# Mutating an antibody Fv against an ABM domain protein

A tryptophan on a strand, with acidic residues close by on both sides, marked this site on the target, an ABM domain-containing protein from the Terrabacteria group. Nothing here was measured: the structures were predicted, and each effect came from comparing computed interfaces.

Target sequence: MYGTVARIRPKPGQEKAIVALQEEWSKTRKPKAKGAIAGYLYKLDKKPDEMVLVAVFQDKKTYMANADDPEQDRWYRRFRALLQADPVWEDGEVIAGG

Starting Fv: VH: QVQLQQSGAELVRPGTSVKISCKASGYSLTNFFIGWVKQRPGHGLEWIGDIDPGDGDTNYNEKFKGKATLTADTSSSTAYMQLSSLTSEDSAVYFCATRPQRNRYWGQGTTLTVSS VL: DIQMTQSSSSFSVSLGDRTTITCKASEDIDIYLAWFQQKPGNAPRLLISGASNRETGVPSRFSGSGSGKDYTLSITSLQTEDVATYYCQQRYTDPLTFGGGTKLEIK

In silico complex, binder last:
């Protein structure tokens, strides 16, 4: 499995809109994103103006294919509009889990 | 593959306006924000602003408010930047660029020369 | 707005040498930093995002480091194709802002 842990800085007041976009991704994009396994959105206790987005894919190939997909870019444009900065992507292999 | 093709070099007089185009091919223009960057020798790179082509929403660097106007025409897959009340300080190379999730695509640049 | 300062405007370096380029932010940008390379006549090219994450296709001789306000781009074993101007950019808050650039020249 392969994926990302991404730091994001939402615009003030946009938490519900970001949650709605993540839920929309799960309903409309995930069935079409080959290899997509899971997605999580964390609200950080110590940095309340930041969130963490976790995405897990079957392998690096399917993760990178989604990242290069024009339909993913269309969803991302809407997501980025709710942020005050570009995300910090920390991509990596999942080496353990439960 | 996304390509951004900008309009050609412009030679204009002070006090006039100019409109620079940025045409996207390969993907729909509505997949991206389109950002604009100014480059002058000795001044480096300056972000001017960006536009959401889907609804026309813009975000400008305060330095360029009133100087630059960003628009987009999704039917022609083209973004535009209009620069008004031109002075010699507006002489620069102007780039359009996208900020997709991972990749960044840039136009080739448009040289603007403002000369009396 | 966040000001980005690159204290050196140019370096003269020999092929094969190691060099470093520094960038200072006017406020804490917590690794929301990118590095760009620009060769004459070309658009800028993204090299590094998130302060240290090399973009696809970027040679391993490029590396980034730093946190808070202070960031560094390192180029080991300098090649002729690395002669360019290098810009940092903060991605912590809009408007995204660039440093003034650092030009690498060959001795």
């Amino acid at each position: 499995m392969y994926g990302t842990v991404a730091r994001i800085r939402p615009k003030p007041g946009q938490e519900k809109a970001i949650v709605a976009l993540q839920e929309e991704w799960s309903k409309t994009r995930k069935p079409k994103a080959k290899g997509a396994i899971a997605g999580y959105l964390y609200k950080l206790d110590k940095k309340p103006d930041e969130m963490v987005l976790v995405a897990v894919f079957q392998d690096k190939k399917t993760y990178m294919a989604n990242a290069d997909d024009p339909e993913q870019d269309r969803w991302y444009r809407r997501f980025r509009a709710l942020l005050q900065a570009d995300p910090v992507w920390e991509d990596g292999e999942v080496i353990a889990g439960g | 593959q996304v390509q951004l093709q900008q309009s050609g070099a412009e030679l204009v007089r002070p006090g006039t306006s100019v409109k620079i185009s940025c045409k996207a091919s390969g993907y729909s223009l509505t997949n991206f924000f389109i950002g604009w960057v100014k480059q002058r020798p000795g001044h480096g790179l300056e972000w001017i602003g960006d536009i959401d082509p889907g609804d026309g929403d813009t975000n400008y660097n305060e330095k360029f408010k009133g100087k630059a106007t960003l628009t987009a025409d999704t039917s022609s897959s083209t973004a535009y930047m209009q620069l008004s009340s031109l002075t010699s300080e507006d002489s620069a190379v102007y780039f359009c660029a996208t900020r997709p999730q991972r990749n960044r695509y840039w136009g080739q640049g448009t040289t603007l020369t403002v000369s009396s | 707005d966040i000001q980005m300062t690159q204290s050196s405007s140019s370096f003269s370096v020999s092929l094969g040498d190691r060099t470093t380029i520094t960038c200072k932010a006017s406020e804490d940008i917590d690794i929301y930093l990118a590095w760009f390379q620009q060769k004459p006549g070309n658009a800028p090219r993204l090299l590094i995002s998130g302060a240290s994450n090399r973009e696809t296709g970027v040679p391993s001789r490029f590396s980034g480091s730093g946190s808070g306000k202070d960031y560094t781009l390192s180029i080991t074993s300098l090649q002729t194709e690395d002669v360019a101007t290098y810009y940092c950019q903060q991605r912590y808050t809009d408007p995204l802002t660039f440093g003034g650039g650092t030009k690498l020249e060959i001795k």

Binder residues carry HC (heavy chain) or LC (light chain), and unprefixed residues are the target's. Numbering is sequential along each chain, not an antibody scheme. Each step was made on, and compared with, the best design so far, called the template.

## Step 1: LC Y to E at position 32

LC Y32, in CDR-L1, lay against R9 and V88 and hydrogen-bonded to E50. With glutamate, predicted binding was far weaker. No reliable pose emerged, but losing the ring and adding an acid near E50 were plausible causes.

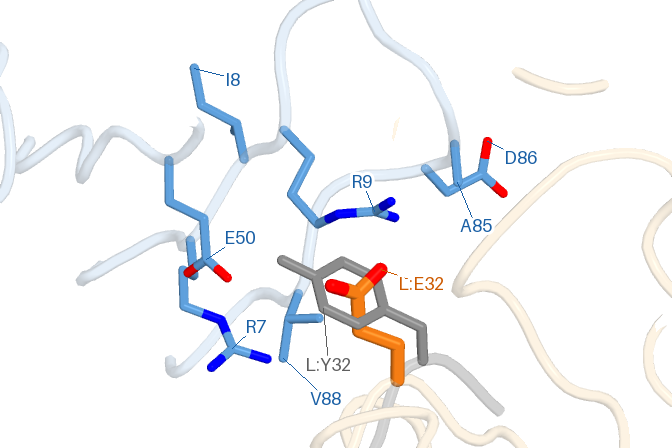
LC Y to E at position 32, with the old side chain gray, the new one orange and target residues including R9, E50 and V88 blue. Dashes in these pictures mark polar contacts in a single prediction; the text follows the consensus of the predictions, so the two can differ.

## Step 2: LC Y to H at position 32 and Y to M at position 92

Both tyrosines touched R9, and LC Y92 in CDR-L3 also hydrogen-bonded to it through the backbone. The pair ranked far worse. The pose was uncertain, and neither mutation could be blamed individually.

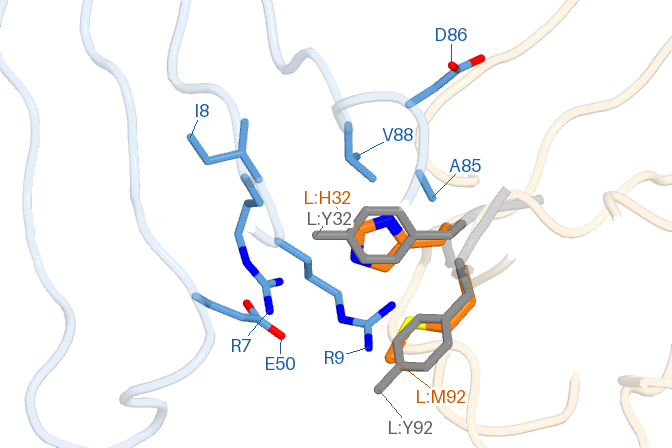
LC Y to H at position 32 and Y to M at position 92, with R9 and V88.

## Step 3: HC D to Q at position 52

HC D52, in CDR-H2, formed a salt bridge with R77. Predicted affinity was lower with glutamine. The neutral amide still touched R77, so the missing charge pair probably mattered, although contacts with R74, R80 and D86 were also lost elsewhere.

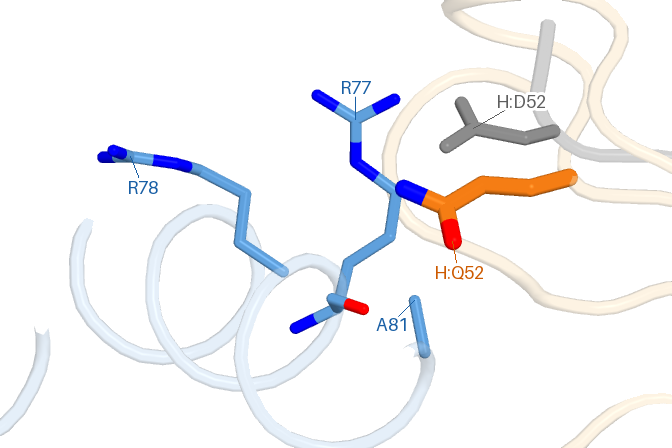
HC D to Q at position 52, with R77 and A81.

## Step 4: LC D to L at position 30

LC D30, in CDR-L1, paired with R7 and K47 while lying near the like-charged E50. Leucine made predicted binding much weaker. No dependable pose remained, and the two salt bridges had presumably outweighed any repulsion.

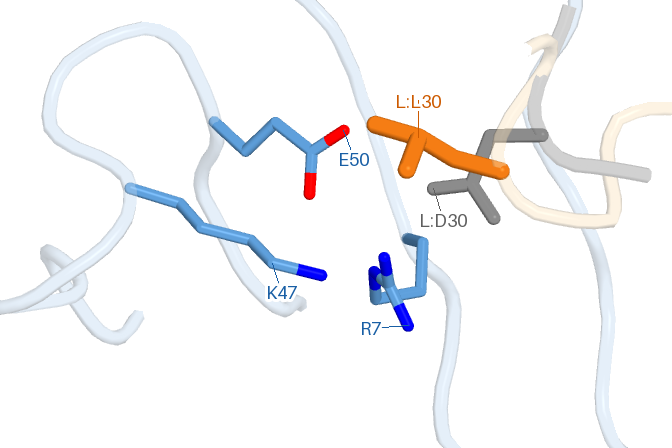
LC D to L at position 30, with R7, K47 and E50.

## Step 5: LC R to N at position 91 and T to Q at position 93

In CDR-L3, LC R91 held D86 through packing, a salt bridge and a backbone hydrogen bond, while LC T93 grazed R9, Q84 and A85. The ranking hardly moved. LC N91 touched D86 and bonded to its backbone, and LC Q93 stayed peripheral, suggesting that this salt bridge was dispensable.

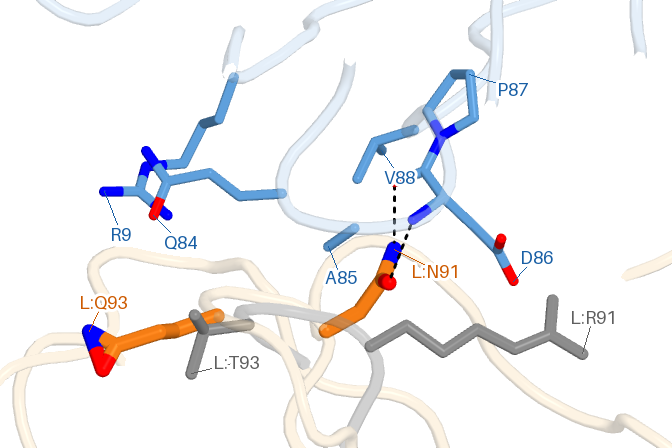
LC R to N at position 91 and T to Q at position 93, with Q84 and D86.

## Step 6: HC D to S at position 52 and LC N to R at position 53

HC D52 paired with R77, and LC N53 in CDR-L2 hydrogen-bonded to the W89 backbone. This variant ranked worse. It could not be placed reliably, though losing the acid may have contributed, as in step 3.

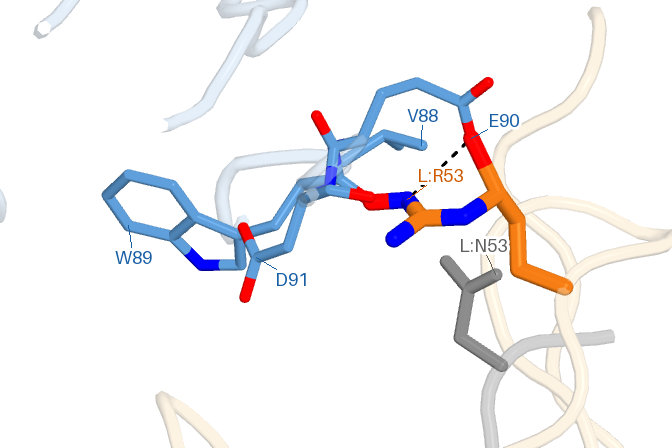
LC N to R at position 53, with W89 and E90.

## Step 7: LC R to F at position 91

LC R91 was one of three binder arginines paired with D86. Predicted binding was stronger with phenylalanine, which entered the template. The ring rested against both D86 and V88. Added nonpolar contact apparently outweighed the lost bonds to D86 and losses elsewhere at E50, Y63 and R80.

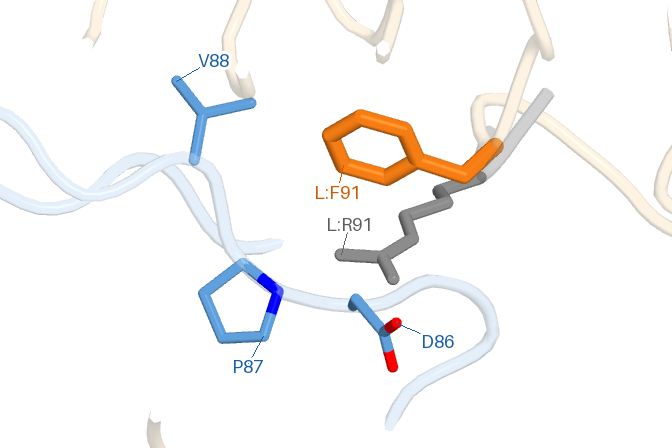
LC R to F at position 91, with D86, P87 and V88.

## Step 8: LC N to I at position 53

LC N53 now hydrogen-bonded to E90 as well as the W89 backbone. Isoleucine left predicted affinity about level and was not kept. It leaned on E90, perhaps trading hydrogen bonds for packing of similar worth.

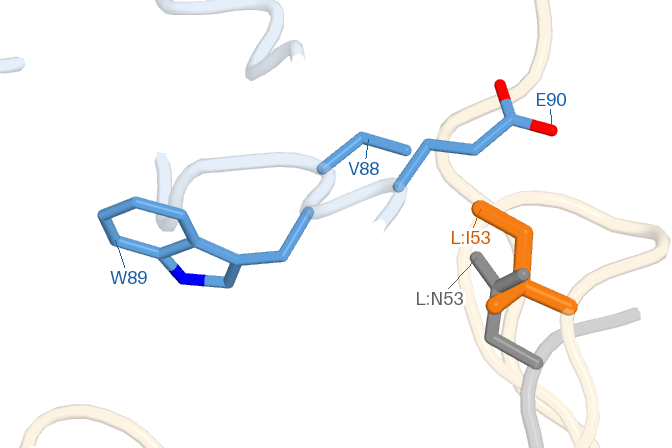
LC N to I at position 53, with W89 and E90.

## Step 9: HC Q to Y at position 101

HC Q101, in CDR-H3, hydrogen-bonded to Q72 and sat against Y76 and W89. Tyrosine ranked about the same, so glutamine stayed. The ring touched all three plus A67, and its backbone bonded to D73, possibly offsetting the lost Q72 bond.

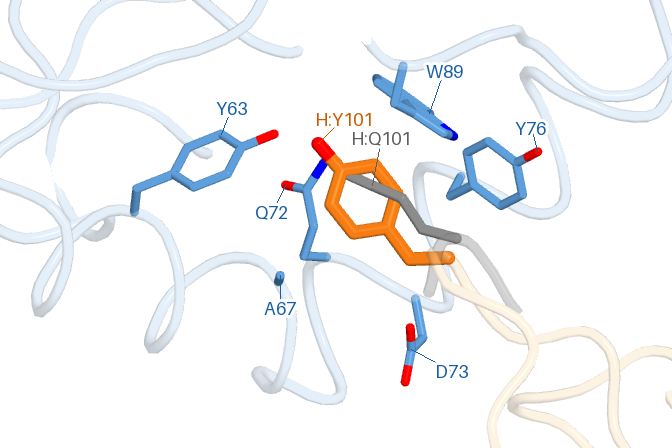
HC Q to Y at position 101, with Q72, Y76 and W89.

## Step 10: HC F to W at position 32

HC F32, in CDR-H1, only brushed D73 and R77. Predicted binding was essentially unchanged, and the template stood. The larger ring reached D73, but HC Y27 lost D68 and P70, which may have cancelled the gain.

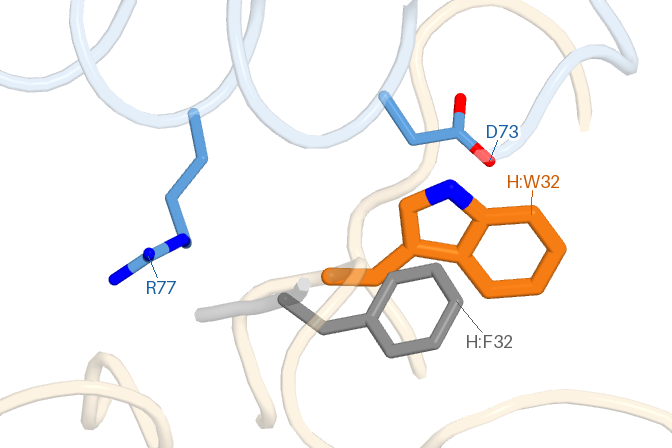
HC F to W at position 32, with D73 and R77.

## Step 11: HC Y to S at position 27 and LC G to F at position 50

HC Y27, in CDR-H1, bonded to the D68 backbone and lay on P70, while LC G50 in CDR-L2 skirted V88 and E90. Predicted affinity was far lower. With no trustworthy pose, the loss of one ring could not be separated from possible crowding by the other.

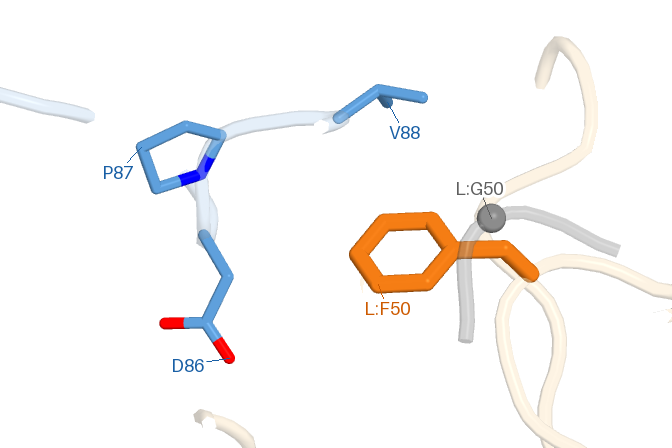
LC G to F at position 50, with D86, P87 and V88.

## Step 12: HC Q to Y at position 101 and LC Y to F at position 32

HC Q101 contacted Q72, Y76 and W89, and LC Y32 lay against R7, R9, A85 and V88. The pair ranked roughly level and was not adopted. HC Y101 again reached A67, and LC F32 kept the tyrosine's contacts, suggesting that the hydroxyl mattered little.

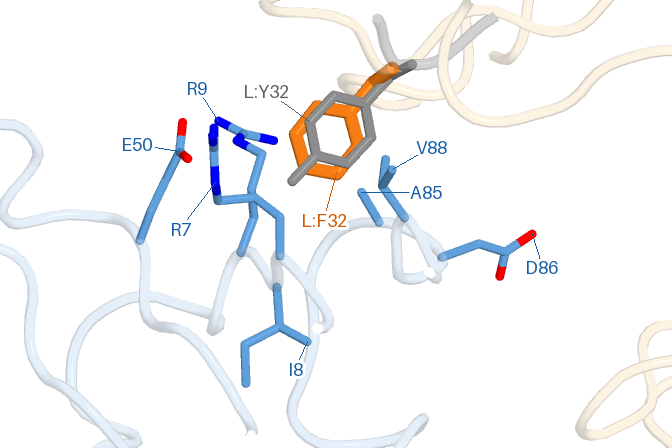
LC Y to F at position 32, with R7, R9, A85 and V88.

## Step 13: HC P to R at position 100

HC P100, in CDR-H3, scarcely reached D73 and Y76. Arginine gave higher predicted affinity and was carried forward. It formed salt bridges with D68 and D73, so a long, positive side chain seemed to suit this acidic helical patch.

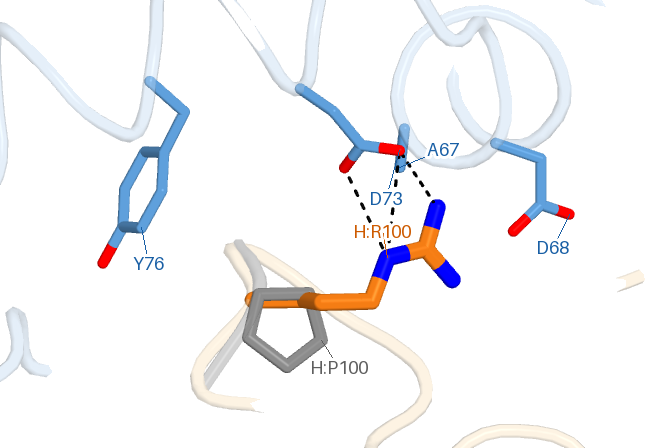
HC P to R at position 100, with D68 and D73.

## Step 14: LC Y to Q at position 32

LC Y32 rested on R9, A85 and V88. The glutamine variant ranked far worse. It hydrogen-bonded to R9 and touched V88 but no longer packed against R9 or A85. Together with the glutamate, histidine and phenylalanine variants, this pointed to a preference for a six-membered aromatic ring.

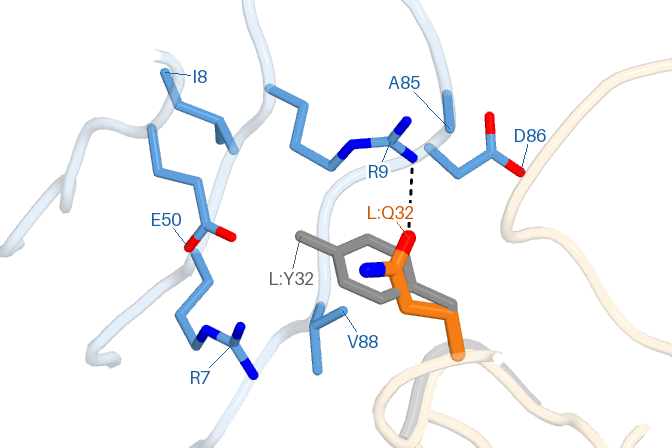
LC Y to Q at position 32, with R9, A85 and V88.

## Step 15: HC N to R at position 31

HC N31, in CDR-H1, touched D73. Predicted binding weakened with arginine. It paired with D73, but also took over the D68 backbone and P70 contacts from HC Y27, and displacing that tyrosine probably cost more than was gained.

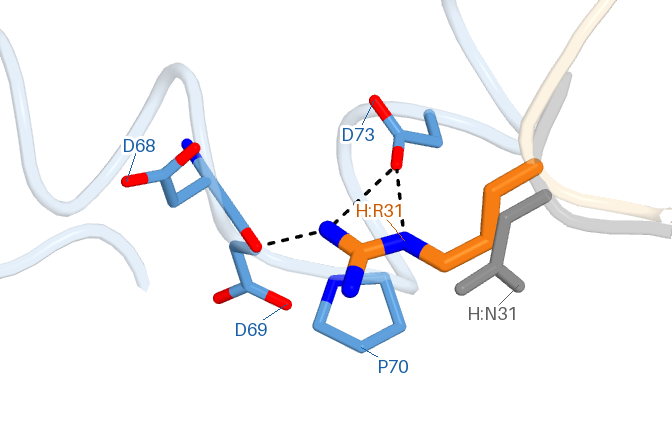
HC N to R at position 31, with D68, P70 and D73, the old binder overlaid on the new pose.

## Step 16: HC Y to A at position 27 and R to L at position 102

HC Y27 contacted D68 and P70, while HC R102 in CDR-H3 bonded to Y63, lay along A67 and W89, and paired with D91. Predicted affinity was much lower. The pose was unresolved, and losing either the ring or the charge could have been responsible.

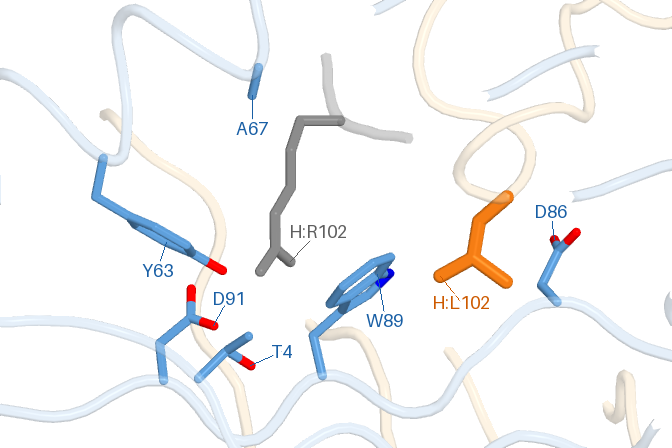
HC R to L at position 102, with Y63, W89 and D91, the variant overlaid on the earlier pose.

## Step 17: HC R to K at position 102 and LC I to V at position 31

HC R102 engaged Y63, A67, W89 and D91, whereas LC I31 in CDR-L1 only skimmed R7, V88 and E90. The pair ranked better and became the template. HC K102 kept the D91 salt bridge and the packing, and lay against Y63 instead of bonding to it. LC V31 remained marginal. Lysine may have fitted better, but neither mutation was tested alone.

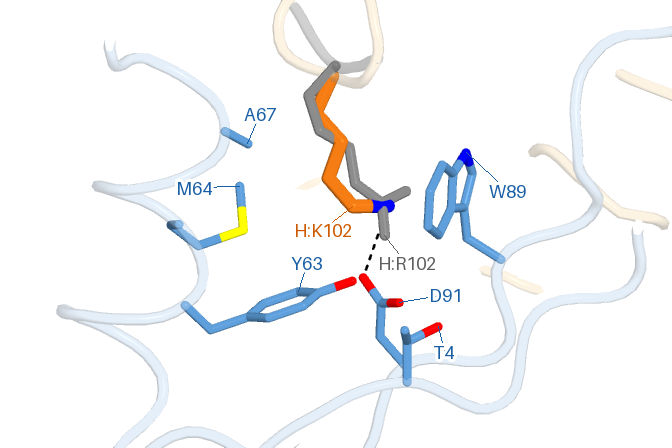
HC R to K at position 102, with Y63, W89 and D91.

## Step 18: HC Q to Y at position 101

HC Q101, now between HC R100 and HC K102, still bonded to Q72 and touched Y76 and W89. Tyrosine made predicted binding weaker. It met A67, Y76 and W89 but, unlike in steps 9 and 12, lost Q72, perhaps because its neighbours had changed.

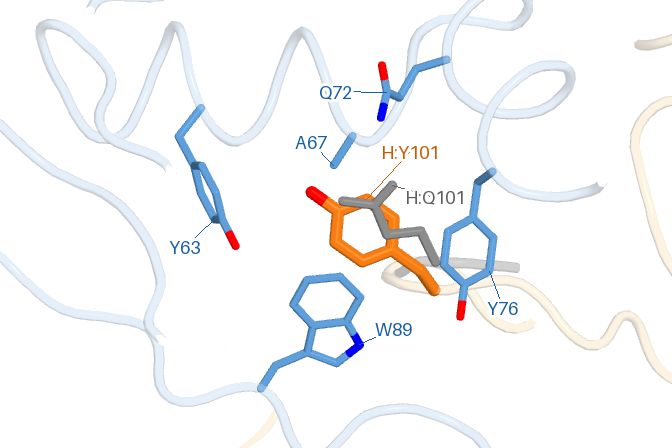
HC Q to Y at position 101, with A67, Q72, Y76 and W89.

## The final design

The best design came from step 17 and ranked far better than the start. It carried HC R100, HC K102, LC V31 and LC F91.

Final Fv: VH: QVQLQQSGAELVRPGTSVKISCKASGYSLTNFFIGWVKQRPGHGLEWIGDIDPGDGDTNYNEKFKGKATLTADTSSSTAYMQLSSLTSEDSAVYFCATRRQKNRYWGQGTTLTVSS VL: DIQMTQSSSSFSVSLGDRTTITCKASEDIDVYLAWFQQKPGNAPRLLISGASNRETGVPSRFSGSGSGKDYTLSITSLQTEDVATYYCQQFYTDPLTFGGGTKLEIK

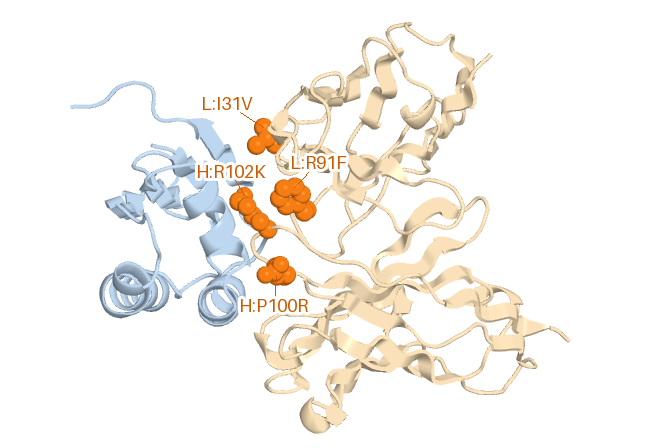
The final complex, with the target pale blue, the binder pale orange and the mutated side chains as orange spheres.

## What this target wanted

The predictions favored matched charges: HC R100 facing D68 and D73, a base at HC 102 reaching past W89 to D91, and acids at HC 52 for R77 and LC 30 for R7 and K47. They also favored aromatic rings at LC 32 and LC 91 around V88, and probably at HC 27 against P70. Glutamine suited HC 101 in the final loop.

They disfavored removing those acids, putting a non-aromatic polar side chain at LC 32, or adding an arginine at HC 31 that competed with HC Y27. Larger side chains at HC 32 and HC 101 added contacts without raising predicted affinity.